The starting design was a 76-residue minibinder modeled against a GyrI-like domain-containing protein from Bacillota. Its single strand paired with target strands on both sides, its second and third helices lay against a target helix, and its N-terminal loop covered a largely hydrophobic patch. All structures and binding outcomes described here were computational predictions, and none was measured experimentally.

Target sequence: MKTRIVDLPKINIVGVKKRVRMQYEGVNNEIEELANSITNIQKEEMNNLQNIEPKEIVNVSYDADDNFIKEEGYLTHMIGVITTENNISDQLDVINIDESKWIVFENEGKFPKVLQDTYAKIYSEWLPETEYKLANVPMFSFTKFN

Starting binder sequence: MSFSYRELRGQRVRLPAFIALDDFKRLEAAEDPEEREAEQRRQIRKSIRAALNEFPSFAEDNPEAYERMRRLLEAL

Predicted starting complex, target first:
């Protein structure tokens, strides 16, 4: 799995968010319902704001309740795009992210297995050996067709 | 432009995943090293829990990766 370090300016993730139930097993329809709730106005706004490569949709899960072991509680999920613009319509939810250093993990394969394998490798292989510390900033990933 | 994970299922994709790294200068200014380490463990736990929930049916689609992530979470 290839890695690279990049510095990104201040960015915003803009889109729609929902507090959803944590669910490690089975299908969590709340995320699909969120995707289906996106209005045409919201889609147009996201398309107009999207100005950083890769220009793809991101899915971000963050702010999970601090229930250490059990599959209980809630987290926030956002479906959106990334922009450097600061003037965001009140039609969209926003995550503000300060200028930061990022590690990018590159992988390719069949979805969703490639996503799940990537996360497992990050936390079981990369994290134990790194001297880097994680920022209190949501991780995100893009999906691009090859 | 696809907003639904369901539409992506089964497709071959490139997947760059971005993880933000902390500014060591700010962390070094922290008053209590033990509290700094506890905050890092908390952030790692939150990150793992978020990853476990990012795509529905993680345990069913990739039980081996799911178990690795669960064991890590339990060890923290």
């Amino acid at each position: 799995m290839k890695t690279r370090i990049v510095d990104l300016p201040k960015i915003n993730i803009v889109g729609v968010k929902k507090r959803v139930r944590m669910q490690y097993e089975g299908v969590n329809n709340e995320i699909e319902e969120l995707a289906n709730s996106i209005t045409n106005i919201q889609k147009e706004e996201m398309n107009n704001l999207q100005n950083i490569e890769p220009k793809e949709i991101v899915n971000v899960s963050y702010d999970a309740d601090d229930n250490f072991i059990k599959e209980e509680g809630y987290l926030t999920h956002m479906i959106g795009v990334i922009t450097t613009e600061n003037n965001i319509s009140d039609q969209l939810d926003v995550i503000n992210i300060d200028e930061s250093k990022w590690i990018v993990f590159e992988n390719e394969g069949k979805f969703p297995k490639v996503l799940q394998d990537t996360y497992a490798k990050i936390y079981s292989e990369w994290l134990p050996e790194t001297e880097y510390k994680l920022a209190n900033v949501p991780m995100f990933s893009f999906t691009k067709f090859n | 432009m696809s907003f639904s994970y369901r539409e992506l299922r089964g497709q071959r994709v490139r997947l760059p995943a971005f993880i933000a790294l902390d500014d060591f200068k700010r962390l070094e200014a922290a008053e209590d090293p033990e509290e700094r380490e506890a905050e890092q463990r908390r952030q790692i736990r939150k990150s793992i829990r978020a990853a476990l929930n990012e795509f529905p049916s993680f345990a069913e689609d990739n039980p081996e990766a799911y178990e690795r992530m669960r064991r890590l979470l339990e060890a923290l």

The first trial changed glutamate 37 to methionine and arginine 49 to leucine, both in the second helix. Predicted binding seemed level with the starting design, which was retained. Leu49 touched target Ala64 but gave up the arginine's hydrogen bonds to target Tyr24 and Asn67, suggesting that these were dispensable. Met37 made no lasting contact.

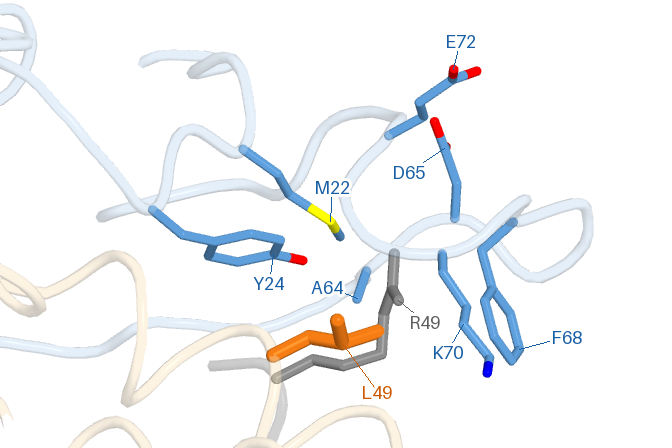
Arginine 49 to leucine near target Met22, Tyr24 and Ala64, with the old side chain gray, the new one orange and target residues blue. Dashes in these pictures mark polar contacts in a single prediction; the text counts only contacts that most of the models share.

The second trial changed tyrosine 5 to glutamine and glutamine 43 to arginine; binding rose in the model, and both mutations were carried forward. In the N-terminal loop, Gln5 kept the tyrosine's contacts with target Asn59 and Phe111. Helical position 43 had touched only target Asn136, whereas the longer arginine also lay along Leu134 and Ala135 and hydrogen-bonded to the Leu134 backbone. That reach may have helped, although neither mutation was tested alone.

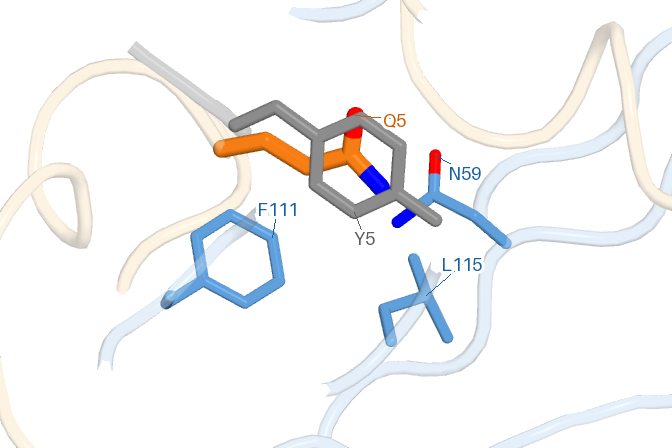
Tyrosine 5 to glutamine beside target Asn59, Phe111 and Leu115.

In the third trial, arginine 14 to histidine with asparagine 53 to alanine was predicted to make little difference to binding, and neither was kept. On the strand, His14 removed a positive charge near target Lys144 and hydrogen-bonded to Glu106. Ala53 still touched target Met22, Tyr24 and Leu75 but lost a hydrogen bond to the Gln23 backbone. Gains and losses may have canceled.

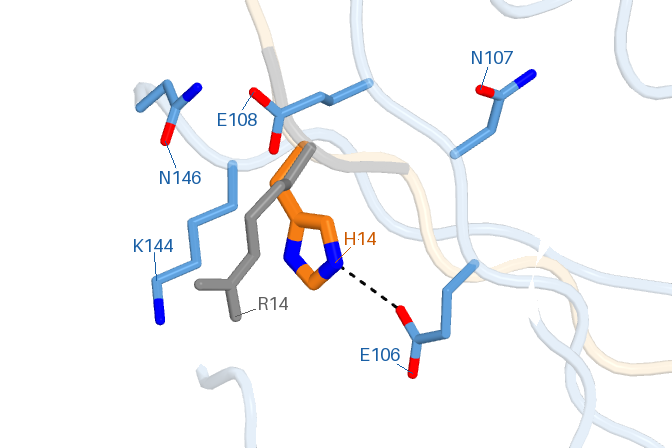
Arginine 14 to histidine near target Glu106, Glu108 and Lys144.

When phenylalanine 58 to leucine and methionine 69 to glutamine were modeled in the fourth trial, the complex was strongly destabilized, and both were discarded. Leu58 preserved the loop's contact with target Gln116. In the third helix, Met69 had rested on target Tyr119, Ala120 and Tyr123, and glutamine lost Tyr123. A polar amide plausibly suited this hydrophobic surface poorly, though the smaller side chain at 58 could also have contributed.

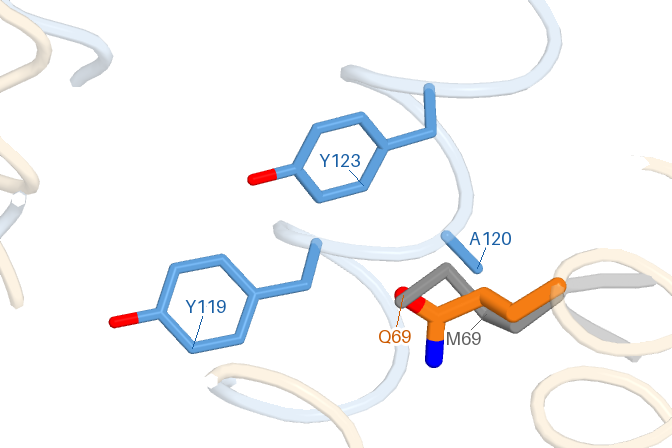
Methionine 69 to glutamine against target Tyr119, Ala120 and Tyr123.

The fifth trial changed arginine 43 to phenylalanine and aspartate 61 to serine, and predicted binding was weaker than for the best design so far. Phe43 lay against target Leu134, Asn136 and Val137, but its ring could not replace the hydrogen bond to the Leu134 backbone. Ser61 only grazed target Pro112, on which the aspartate had rested. Either loss could have mattered, and neither mutation was kept.

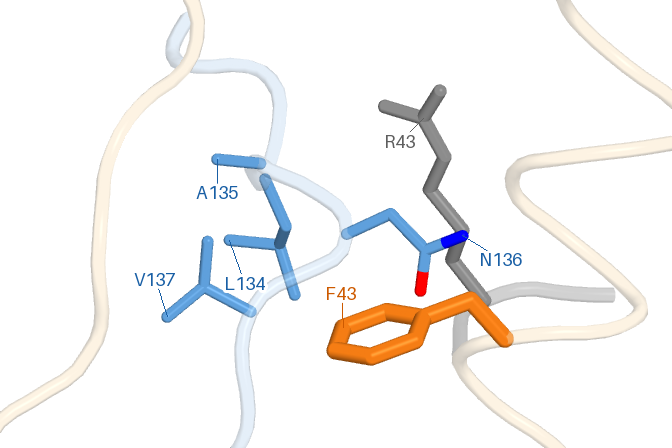
Arginine 43 to phenylalanine beside target Leu134, Ala135, Asn136 and Val137.

The sixth trial combined phenylalanine 3 to tryptophan, phenylalanine 18 to aspartate and glutamate 39 to phenylalanine; modeled binding dropped, and the set was discarded. Trp3 occupied the same hydrophobic patch but lost target Ile79. Asp18 kept the strand's backbone pairing with target Phe140 while losing target Leu8 and Phe142. Position 39 had no stable target contact before or after. The responsible mutation could not be identified.

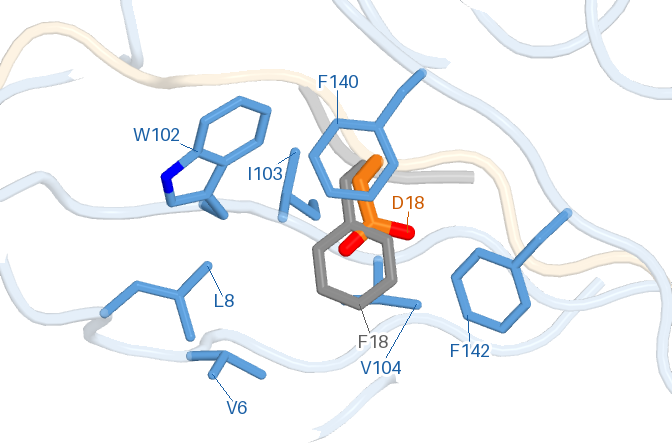
Phenylalanine 18 to aspartate among target Leu8, Trp102, Val104, Phe140 and Phe142.

In the seventh trial, proline 16 to tyrosine with alanine 17 to valine was predicted to improve binding, and both were carried forward. Tyr16 extended beyond the proline's contact with target Phe142 to Pro54, Val104 and Glu106. Val17 added packing against target Phe105, Tyr119 and Ile122. Backbone pairing persisted at both positions. Both new residues favor strands, so the pair may have supported the sheet while filling space on each face.

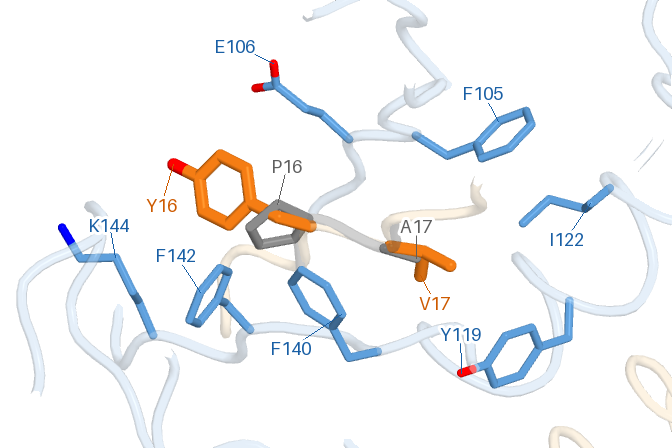
Proline 16 to tyrosine and alanine 17 to valine near target Phe105, Glu106, Tyr119, Ile122 and Phe142.

When the eighth trial modeled leucine 21 to isoleucine, phenylalanine 58 to threonine and alanine 59 to leucine, the complex was destabilized, and none was retained. Just past the strand, Ile21 lost contact with target Trp102. Thr58 exchanged packing on target Gln116 for hydrogen bonds to the Tyr24 backbone, and Leu59 lay against target Tyr24 and Glu25 without the alanine's backbone bond. The lost packing may have outweighed the new polar contacts.

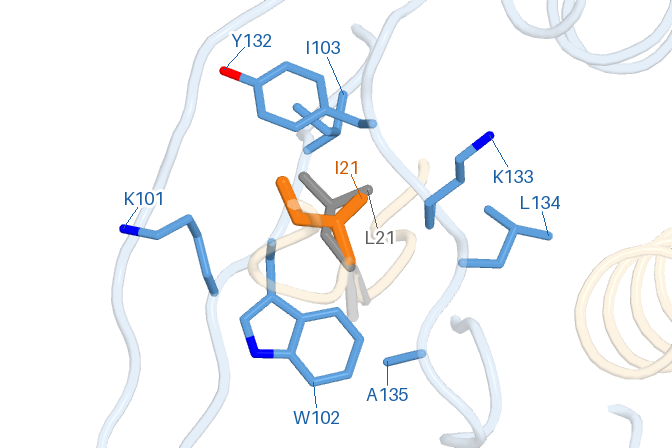
Leucine 21 to isoleucine near target Lys101, Trp102, Ile103 and Tyr132.

The ninth trial changed phenylalanine 18 to aspartate, alanine 20 to serine and glutamate 60 to aspartate. Predicted binding was stronger than for the best design so far, and all three were adopted. Asp18 again lost target Leu8 and Phe142, Ser20 kept the alanine's contacts with target Trp102, Ala135 and Val137, and Asp60 sat near the like-charged target Glu25. These contacts did not explain the gain, but Asp18 was evidently compatible with a better design.

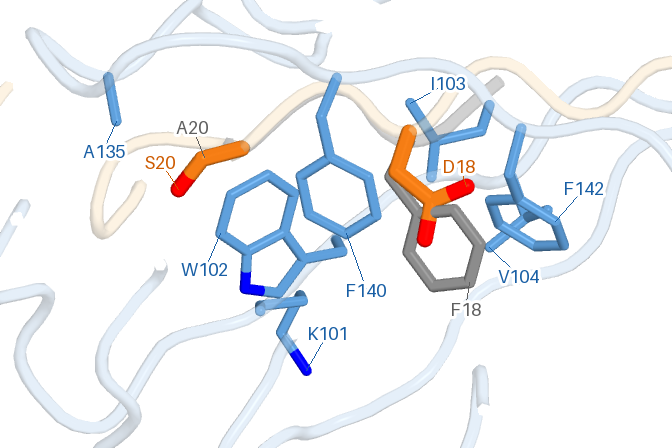
Phenylalanine 18 to aspartate and alanine 20 to serine near target Trp102, Val104, Ala135 and Phe140.

The tenth trial introduced glycine 10 to tyrosine, isoleucine 48 to leucine and glutamate 54 to methionine; binding fell sharply in the model, and all were discarded. The binder shifted, and strand positions 10 and 11 lost their backbone pairing with target Phe111. Met54 could not reproduce the glutamate's hydrogen bonds to target Tyr119 and Ser141, while Leu48 stayed on target Tyr123. Crowding at the strand's start and the lost polar anchor were both plausible causes.

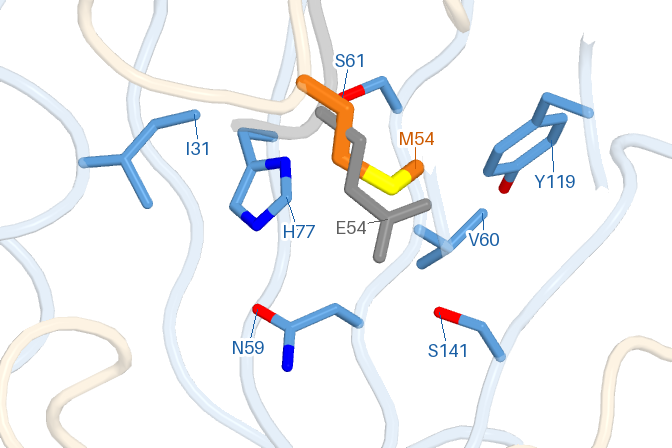
Glutamate 54 to methionine near target Asn59, Val60, Tyr119 and Ser141.

In the eleventh trial, serine 20 to alanine with alanine 50 to lysine was predicted to impair binding, and neither was kept. Ala20 made the same contacts as serine, and Lys50 still touched target Ser61. The serine hydroxyl may have been useful, or lysine may have been too large for its site, but the contacts did not settle this.

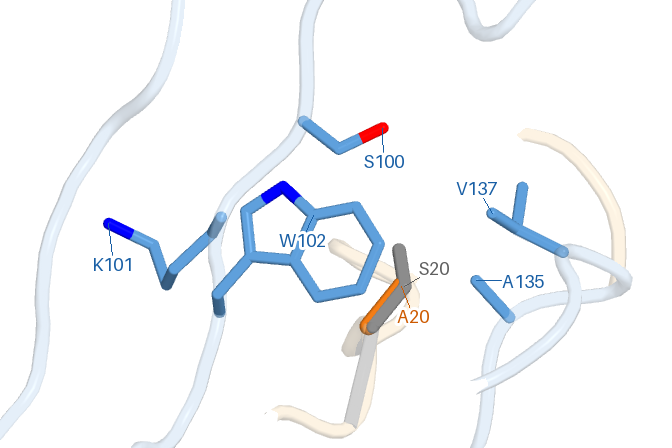
Serine 20 to alanine beside target Trp102, Ala135 and Val137.

When serine 47 to glutamine and arginine 49 to valine were modeled in the twelfth trial, the complex was essentially unaffected, and the best design so far stood. Gln47 kept a hydrogen bond to target Tyr123 and reached Met139. Val49 retained target Ala64 and Phe68 but lost Met22 and the bonds to the Asp65 and Phe68 backbones, again suggesting that arginine was replaceable here.

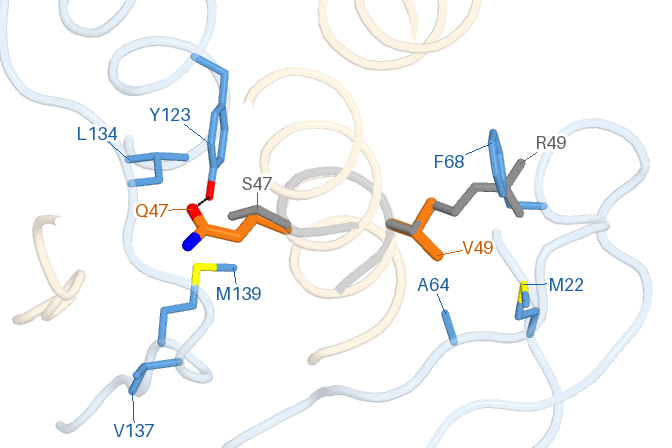
Arginine 49 to valine and serine 47 to glutamine near target Ala64, Phe68, Tyr123 and Met139.

The thirteenth trial paired phenylalanine 3 to tryptophan with serine 47 to glutamine. Predicted binding seemed level with the best design so far, and neither was adopted. Trp3 lost target Ile79 but kept Ile38, Lys43, Met46 and Ile57, while Gln47 behaved as before. The patch apparently accepted either aromatic ring.

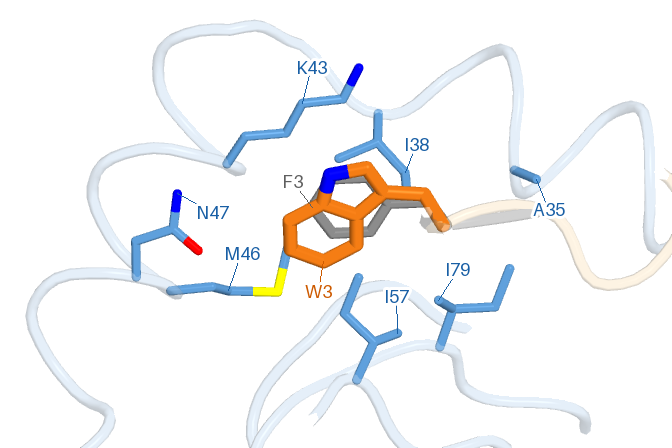
Phenylalanine 3 to tryptophan among target Ile38, Lys43, Met46, Ile57 and Ile79.

The fourteenth trial changed glutamine 40 to tryptophan and arginine 43 to leucine; modeled binding dropped steeply, and both were discarded. The original side chains had each hydrogen-bonded to the backbone of target Leu134. Trp40 touched only target Lys133, and Leu43 only target Asn136. As in the fifth trial, the result suggested that this loop preferred flexible polar partners to hydrophobic ones.

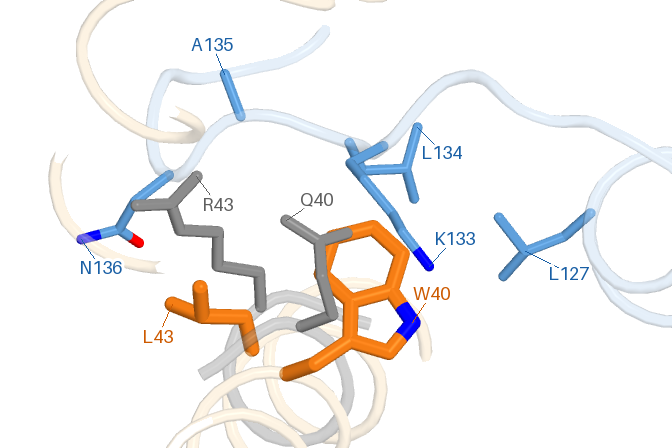
Arginine 43 to leucine and glutamine 40 to tryptophan beside target Lys133, Leu134 and Asn136.

In the fifteenth trial, isoleucine 48 to valine, proline 56 to arginine and asparagine 62 to leucine were predicted to impair binding severely, and none was kept. Val48 remained on target Tyr123. Arg56 left target Ile31 and hydrogen-bonded along the target backbone from Gln23 to Gly26, while Leu62 lost the hydrogen bond to target Asp117. The new bonds did not rescue the variant, perhaps because proline had held the binder's loop in shape.

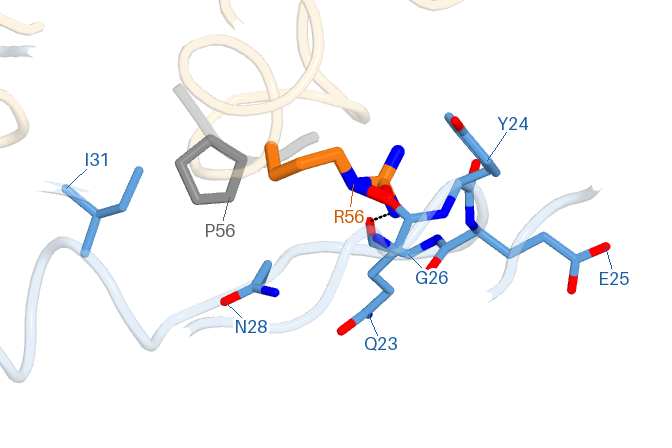
Proline 56 to arginine near target Gln23, Tyr24, Glu25, Gly26 and Ile31.

When the sixteenth trial modeled phenylalanine 3 to tryptophan with arginine 12 to aspartate, the complex was about as stable as before, and neither was adopted. Trp3 again lost target Ile79. Reversing the charge at strand position 12 exchanged a salt bridge with target Glu108 for one with Lys110, so either charge appeared to find a partner.

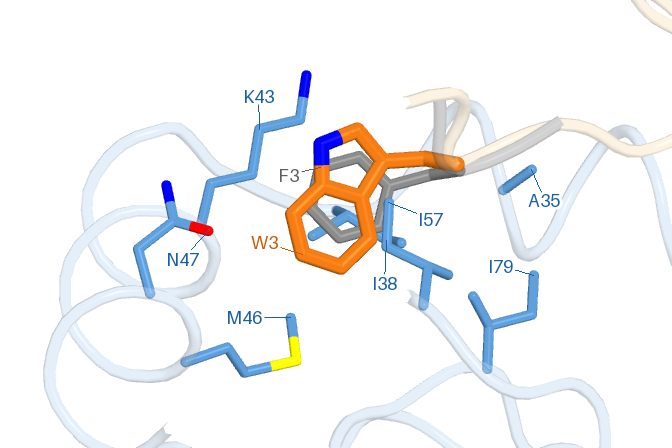
Phenylalanine 3 to tryptophan near target Ile38, Met46, Ile57 and Ile79.

The best design overall came from the ninth trial and carried Gln5, Tyr16, Val17, Asp18, Ser20, Arg43 and Asp60. It was predicted to bind far better than the starting design, with a confidently modeled interface.

Final binder sequence: MSFSQRELRGQRVRLYVDISLDDFKRLEAAEDPEEREAEQRRRIRKSIRAALNEFPSFADDNPEAYERMRRLLEAL

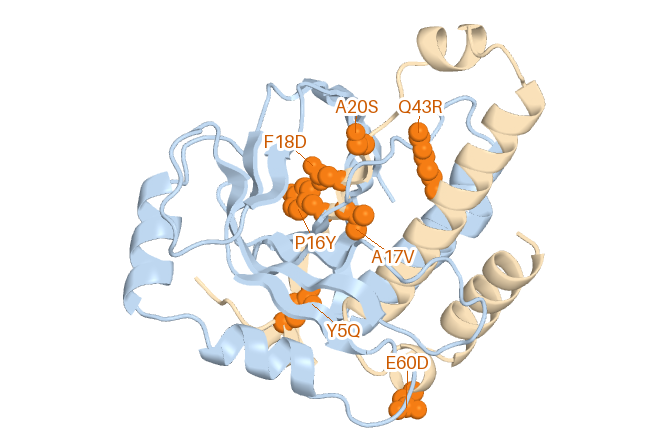
The final complex, with the target pale blue, the binder pale orange and side chains differing from the start as orange spheres.

Taken together, the predictions favored a binder whose residues 10 to 21 paired with the target's backbone, starting from glycine, with Tyr16 and Val17 filling the adjacent surfaces. They favored polar side chains where the target offered hydrogen bonds: binder Gln40 and Arg43 at target Leu134, Glu54 at Tyr119 and Ser141, and Asn62 at Asp117. Hydrophobic packing was best retained at binder Leu21, Pro56, Phe58 and Met69, with an aromatic ring at position 3. Binder positions 12, 14, 47, 49 and 53 appeared tolerant. The changes to avoid, each inferred from combined mutations, were bulk at 10 or 50, hydrophobic replacements for the polar anchors, and polar replacements at 56, 58 or 69.